Student: The target is a winged helix DNA-binding domain-containing protein from the Terrabacteria group: MTTHPRHELDDLIHAPVRLSIMAALAASEKADFRFLRDTIEVSDSLLSKHILTLEEAGYVRVDKTFVGKRARTWLSLTAAGRAAFDTYLQVLRRITEGTPGA

The starting binder is a nanobody, numbered sequentially along its chain: EVQLVESGGGLVQPGRSLTLSCAASGFTVSNYYMGWYRQAPGKQRELVAAILRKGTYYIDSVRGRFTISRDNAKNSIYLQMNSLRPEDTALYYCAREEKKSSSSRFDDYWGQGTQVTVSS

The predicted pose of the binder on its target:
């Protein structure tokens, strides 16, 4: 068997919900948790689970602020997360955009 | 305790090559995301290349010309810079990225930098 580019895919990013999270955060400087939840159409608990996975990998930063008694949770990509997403897209493009010449 | 020492910069003609080295102490480079940043005069520091969990990252302007690598035995990272251009002129920094966002500080450790000047 020869080496195939799928072996280079980042498996933390290559999952439907996590890919959606990374893509949404790459399109903005930061996003409110509830806005992100509604945009990608997942529950609070499912979103929280995947954010924790991405935060533990060092891809997502979580910042909390308070306005009165209400907490707001802000999400953004770290430098490593943005770099990993860009690399993920490049690998995905190699998989999907054609057969190597040979 | 944590130190990063860059070396290998210099004055070169366009089209030439340089290899930058970064010797790390106080931590093991394979346990962290490592990268090279550069800062040209009057510009903000920018990430040029990084070693990621899977694969490597490069900005578009250096892709295909620069190669980041790691030598775990020497606890060092390198940046091979080929086909150098005047716009690559900058102070180059080796940096360690934090893996967790739970740190109360987002400051990365930086070395003193090594100057690369590309001029005919």

Where do they meet?

Tutor: Mainly along the target's helices and a neighboring acidic loop. The binder's CDR2 lies against target Ala83, Ala84 and Thr87 and reaches Asp10 and Asp11, while CDR1 meets Ala57, Tyr59 and Ala80, and CDR3 touches Glu55. All structures and binding outcomes here are computer predictions, not measurements.

Student: What does the first round, Tyr33Val/Tyr57Ser, do?

Tutor: It is expected to hurt. Binder Tyr33 in CDR1 hydrogen-bonds to the target's Ala57 backbone and rests on Tyr59 and Ala80, while binder Tyr57 in CDR2 contacts target Ala83. Without the two rings, no reliable binding arrangement emerges, and neither replacement can be blamed alone.

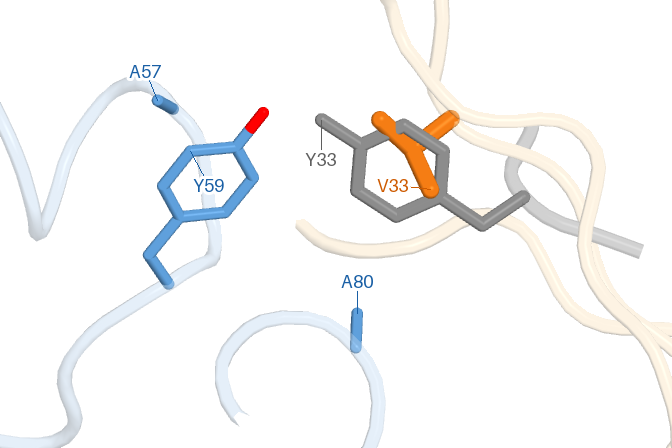
Tyr33Val near target Ala57, Tyr59 and Ala80, with the old side chain gray, the new one orange and target residues blue. The close-ups each come from a single predicted structure, whose polar contacts are dashed; the text counts only contacts that most of the models share.

Student: What about Arg53Leu?

Tutor: That is predicted to destabilize the complex. Arg53 in CDR2 forms salt bridges with target Asp10 and Asp11 and touches Leu12. Leucine cannot pair with those acids, which may be why the binder's placement becomes uncertain.

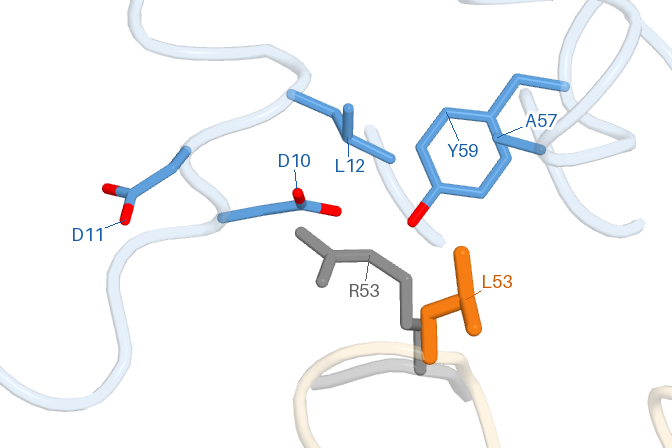
Arg53Leu beside target Asp10, Asp11 and Leu12.

Student: And Tyr57Asn?

Tutor: It is expected to reduce affinity, so the starting design remains the current lead. The model finds no convincing fit, suggesting that a small amide poorly replaces the ring against target Ala83.

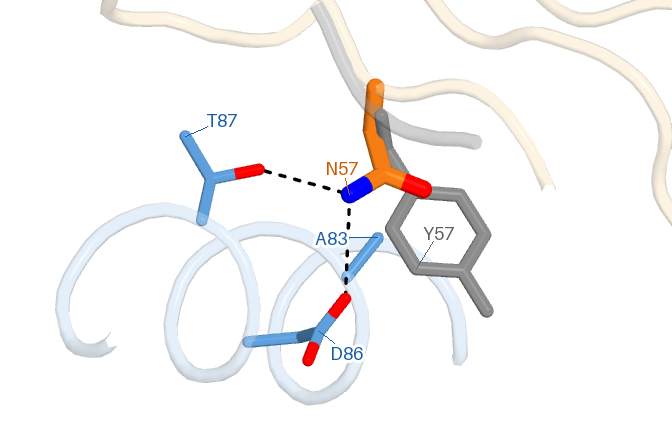
Tyr57Asn with target Ala83, Asp86 and Thr87.

Student: How does Glu97Met/Phe106Trp fare in CDR3?

Tutor: It is expected to help greatly and becomes the current lead. Glu97 only grazes target Ala79, whereas methionine settles against Ala79 and Ala80, plausibly a better match for their methyl groups. Trp106 brushes target Arg61, as phenylalanine does, and also Ala79. Binder Lys100 gains contact with target Glu56 as binder Ser101 leaves Glu55. The credit belongs to the pair.

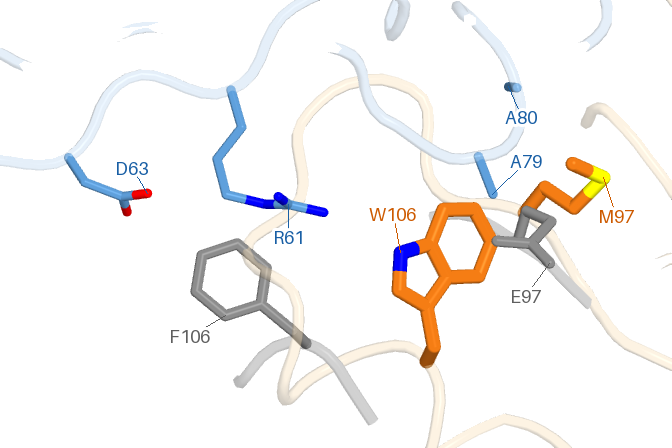
Glu97Met/Phe106Trp near target Arg61, Ala79 and Ala80.

Student: What happens with Lys100Ala?

Tutor: Predicted affinity is about the same, and the replacement is not kept. Alanine gives up this CDR3 lysine's contact with target Glu56, so that contact seems to contribute little.

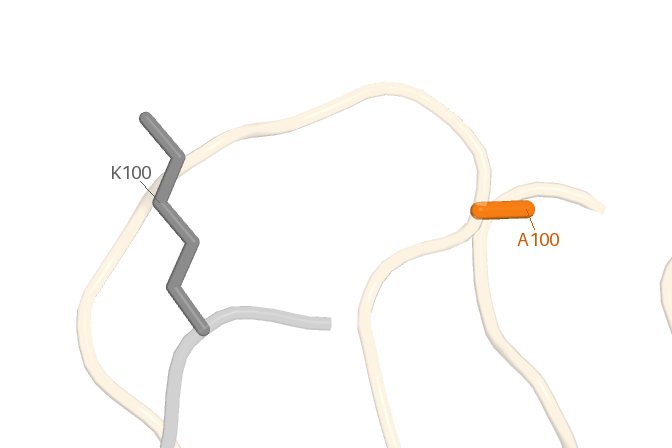
Lys100Ala, with the old binder overlaid on the new pose.

Student: And Tyr33Asn?

Tutor: It is expected to enhance affinity and joins the current lead. Asparagine keeps the hydrogen bond to the target's Ala57 backbone and the Ala80 contact, but leaves Tyr59. Its smaller size may let CDR2 settle differently: binder Leu52 trades target Thr87 for Ala80, binder Lys54 reaches target Glu8, and binder Thr56 makes a backbone hydrogen bond to Thr87. Binder Lys100 loses target Glu56.

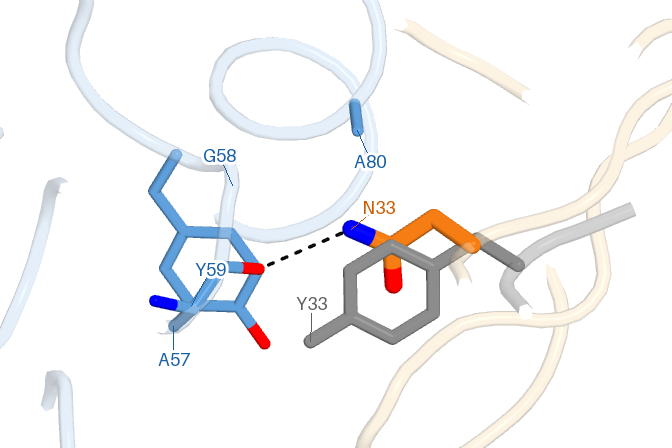
Tyr33Asn among target Ala57, Gly58, Tyr59 and Ala80.

Student: What does Lys99Arg/Trp106Phe do?

Tutor: It is expected to hurt. In the current lead, Trp106 lies against target Glu55, Val60 and Arg61, while the smaller phenylalanine holds no lasting contact. Arg99 rests on target Gly58, where lysine only skims Glu56. Lost ring packing may outweigh that gain, though this round cannot separate them.

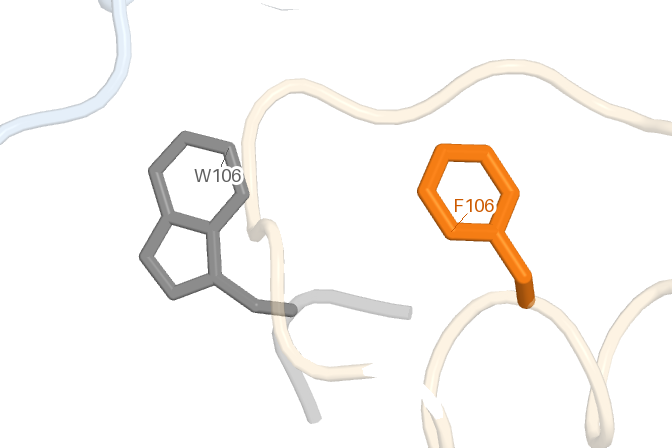
Trp106Phe, with the old binder overlaid on the new pose.

Student: How about Lys54Tyr/Trp106Gln?

Tutor: That is predicted to destabilize the complex severely. Lys54 hydrogen-bonds to the target's His7 backbone and runs along Glu8, Leu9 and Asp10; tyrosine simply leans on Asp10 and Asp11. Gln106 keeps none of tryptophan's packing. The salt bridges from binder Arg53 to both aspartates, and from binder Lys100 to target Glu55, also disappear.

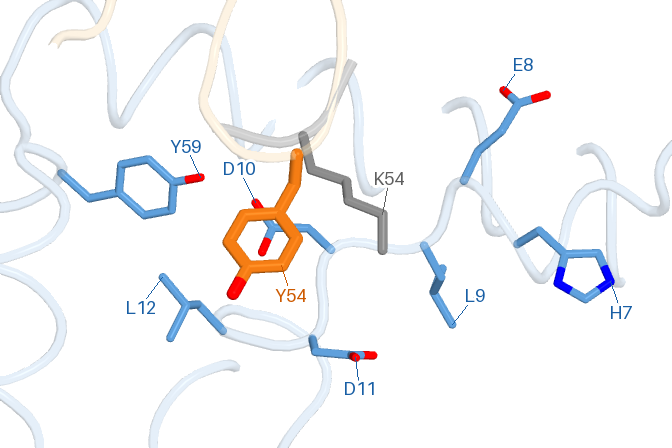
Lys54Tyr alongside target His7 through Leu12 and Tyr59.

Student: And Leu52Tyr/Arg53Asn?

Tutor: It is expected to reduce affinity sharply, and no dependable pose remains. Leu52 fits against target Ala80, Ala83 and Ala84, where tyrosine may be too bulky, and Asn53 lacks the charge that pairs with the acidic loop. Either could be responsible.

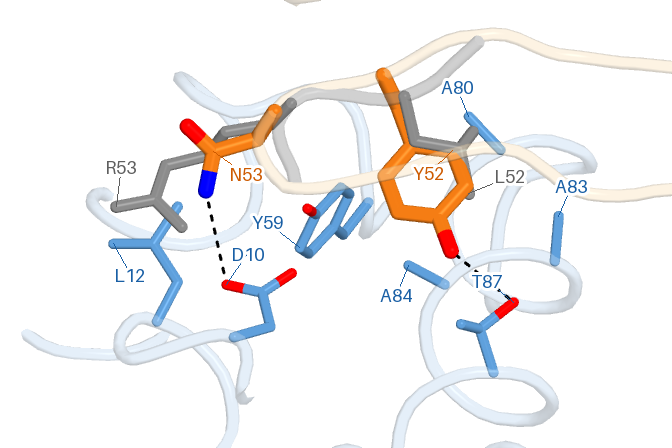
Leu52Tyr/Arg53Asn near target Asp10, Leu12, Ala80, Ala83 and Ala84.

Student: What comes of Arg53His/Lys100Glu?

Tutor: It is expected to hurt badly. His53 touches target Leu12 and Tyr59 but loses arginine's salt bridges. Glu100 gives up the bridge to target Glu55, which probably repels it, and scarcely reaches Arg61. Binder Glu98 also loses its salt bridge to Arg61, and binder Trp106 comes off Glu55 and Arg61.

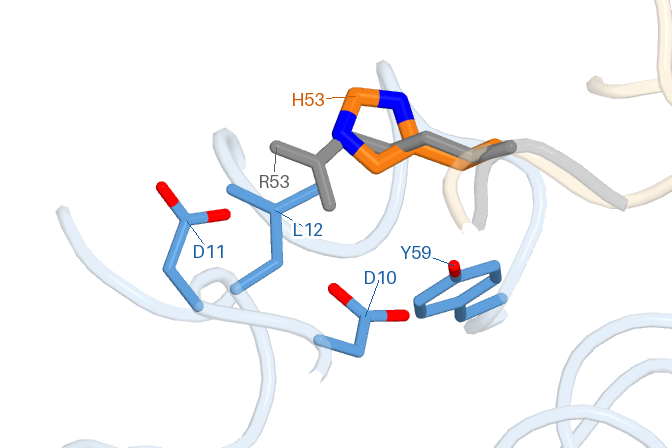
Arg53His with target Asp10, Asp11, Leu12 and Tyr59.

Student: What about Asn33Phe?

Tutor: It is expected to reduce affinity greatly. Phenylalanine contacts target Tyr59 and Ala80, like the original tyrosine, but cannot hydrogen-bond to the Ala57 backbone. That suggests the bond matters more than the ring. The bridge from binder Glu98 to target Arg61 is lost too.

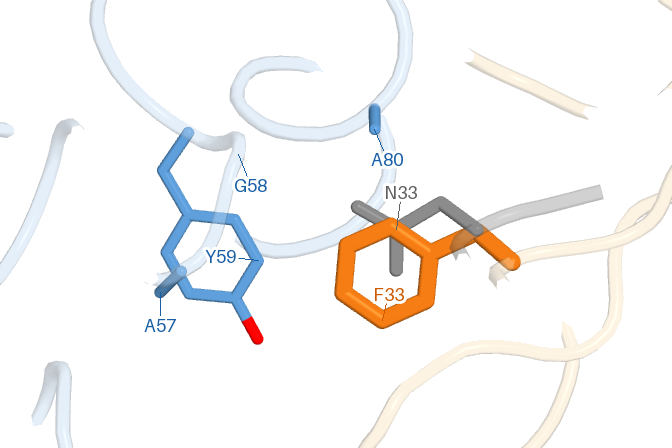
Asn33Phe beside target Ala57, Gly58, Tyr59 and Ala80.

Student: And Arg53Leu/Trp106Tyr?

Tutor: This pair is predicted to stabilize the complex and becomes the current lead. Tyr106 lies against target Glu55, Arg61 and Val62, adding hydrogen bonds to Glu55 and the Val62 backbone that tryptophan lacks. Leu53 exchanges arginine's salt bridges for contact with target Ala57, while binder Lys54 moves from target Glu8 and Leu9 to bridge with Asp11 and touch Leu12. Since Arg53Leu alone is expected to hurt the starting design, its effect may depend on its surroundings, or Tyr106 may cover its cost.

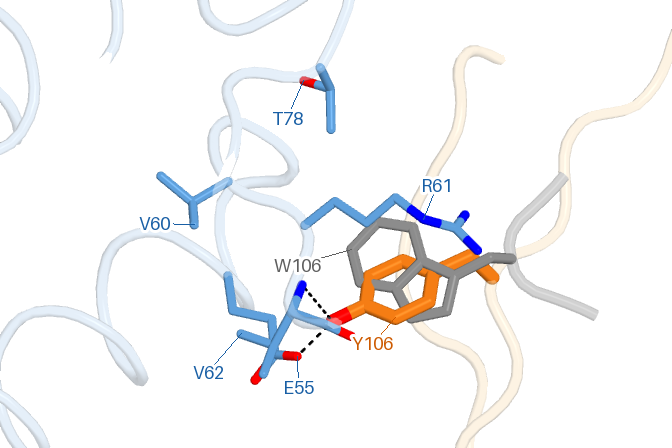
Trp106Tyr near target Glu55, Val60, Arg61 and Val62.

Student: What does Met97Glu/Tyr106Trp do?

Tutor: It is expected to hurt severely, leaving no trustworthy pose. It returns a charge to the position facing target Ala79 and Ala80 and removes tyrosine's hydroxyl, and both plausibly contribute.

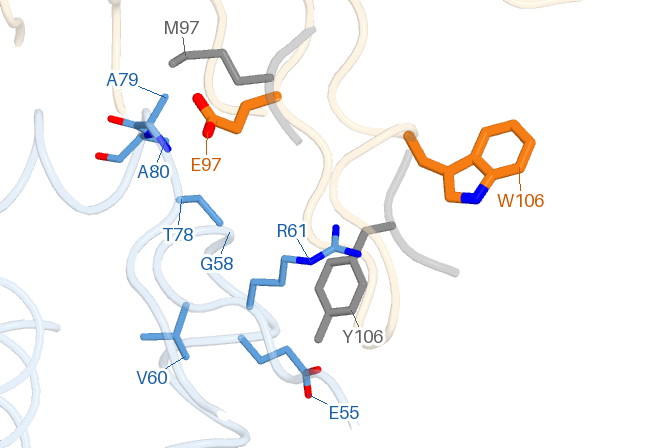
Met97Glu/Tyr106Trp overlaid on the earlier pose, near target Glu55, Arg61, Ala79 and Ala80.

Student: How does Asn33Asp fare?

Tutor: It is predicted to destabilize the complex greatly, and the binder cannot be placed with confidence. Aspartate has nearly asparagine's shape, but it is charged and cannot donate a hydrogen bond, probably a poor match for the target's Ala57 backbone.

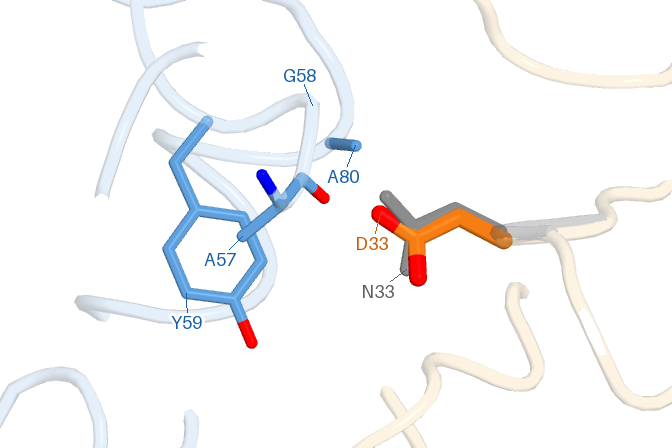
Asn33Asp overlaid on the earlier pose, beside target Ala57, Tyr59 and Ala80.

Student: And Thr56His/Tyr57Arg?

Tutor: That is expected to reduce affinity steeply. In the current lead, Thr56 makes a backbone hydrogen bond to target Thr87, and binder Tyr57 covers target Ala83 and Asp86. The variant has no reliable pose, so contacts cannot show which replacement is at fault.

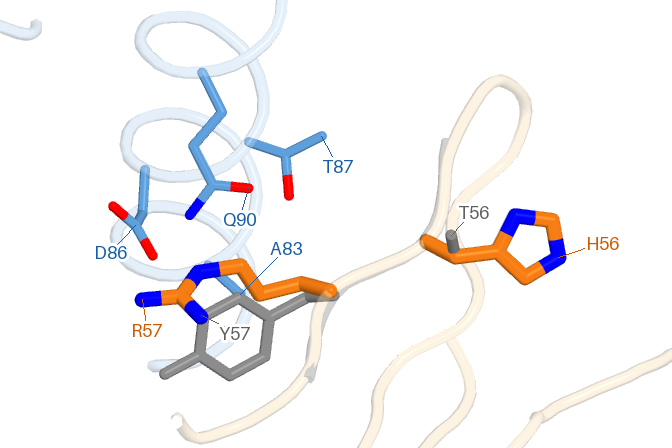
Thr56His/Tyr57Arg overlaid on the earlier pose, with target Ala83, Asp86, Thr87 and Gln90.

Student: What about Tyr57His/Tyr106Asp?

Tutor: It is expected to hurt a great deal. His57 stays on target Ala83 and hydrogen-bonds to its backbone and to Thr87, but the binder shifts, losing the Thr56 bond and the bond from its Lys99 to the target's Glu56 backbone. Asp106 makes no sustained contact, perhaps being too short and repelled by target Glu55.

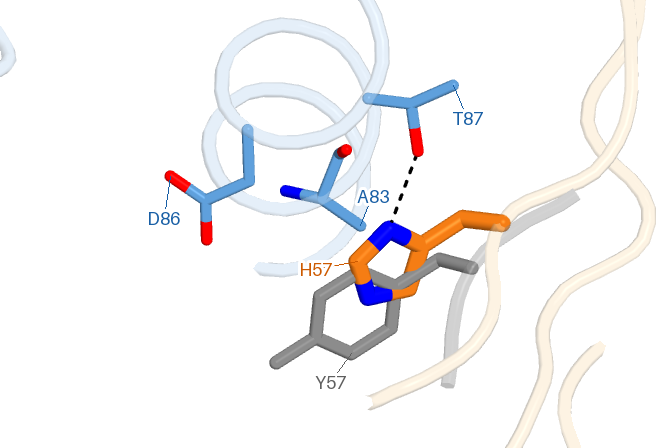
Tyr57His beside target Ala83, Asp86 and Thr87.

Student: And Tyr106Phe?

Tutor: It is predicted to destabilize the complex strongly. Removing just the hydroxyl eliminates the hydrogen bonds to target Glu55 and Val62, leaving the ring grazing Ala79. Binder Glu98 and Lys99 also lose their bonds to the target, though Lys99 now touches target Gly58. The hydroxyl appears to anchor this stretch of CDR3.

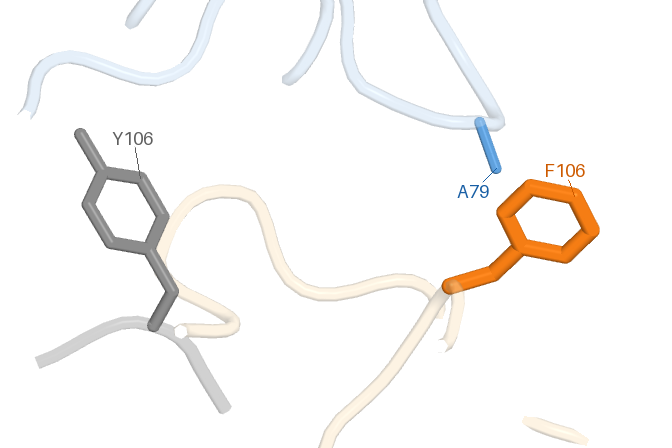
Tyr106Phe near target Ala79, with the old binder overlaid on the new pose.

Student: Which design is best overall?

Tutor: The one carrying Tyr33Asn/Arg53Leu/Glu97Met/Phe106Tyr, which together are expected to enhance affinity greatly over the start: EVQLVESGGGLVQPGRSLTLSCAASGFTVSNYNMGWYRQAPGKQRELVAAILLKGTYYIDSVRGRFTISRDNAKNSIYLQMNSLRPEDTALYYCARMEKKSSSSRYDDYWGQGTQVTVSS

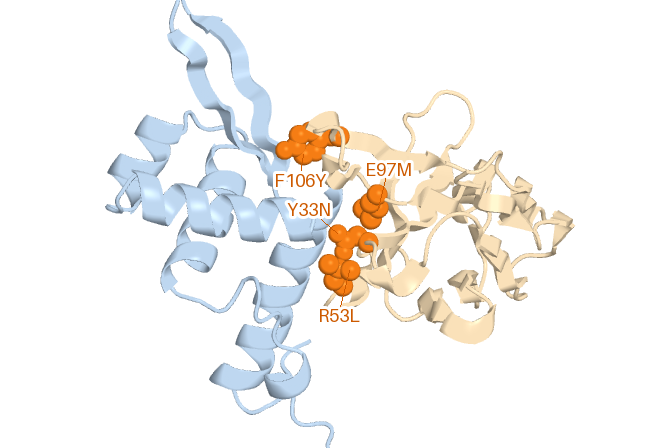
The whole final complex, with the target pale blue, the binder pale orange and side chains that differ from the start as orange spheres.

Student: So what does this target want from a binder?

Tutor: The predictions most clearly favor tyrosine at binder position 106, bonding to target Glu55 and Val62, and a small, neutral hydrogen-bond donor at 33, facing the target's Ala57 backbone. They also favor nonpolar or aromatic side chains along the alanine-rich helix, supplied by binder Leu52, Tyr57 and Met97, although 52 and 97 are only judged in paired replacements. Around these, binder Lys54, Glu98 and Lys100 complement target Asp11, Arg61 and Glu55, respectively, though Lys100 seems dispensable in an earlier lead. The predictions argue against phenylalanine or aspartate at 33 or 106, against replacing binder Tyr57, and against leaving the acidic loop without a positive partner.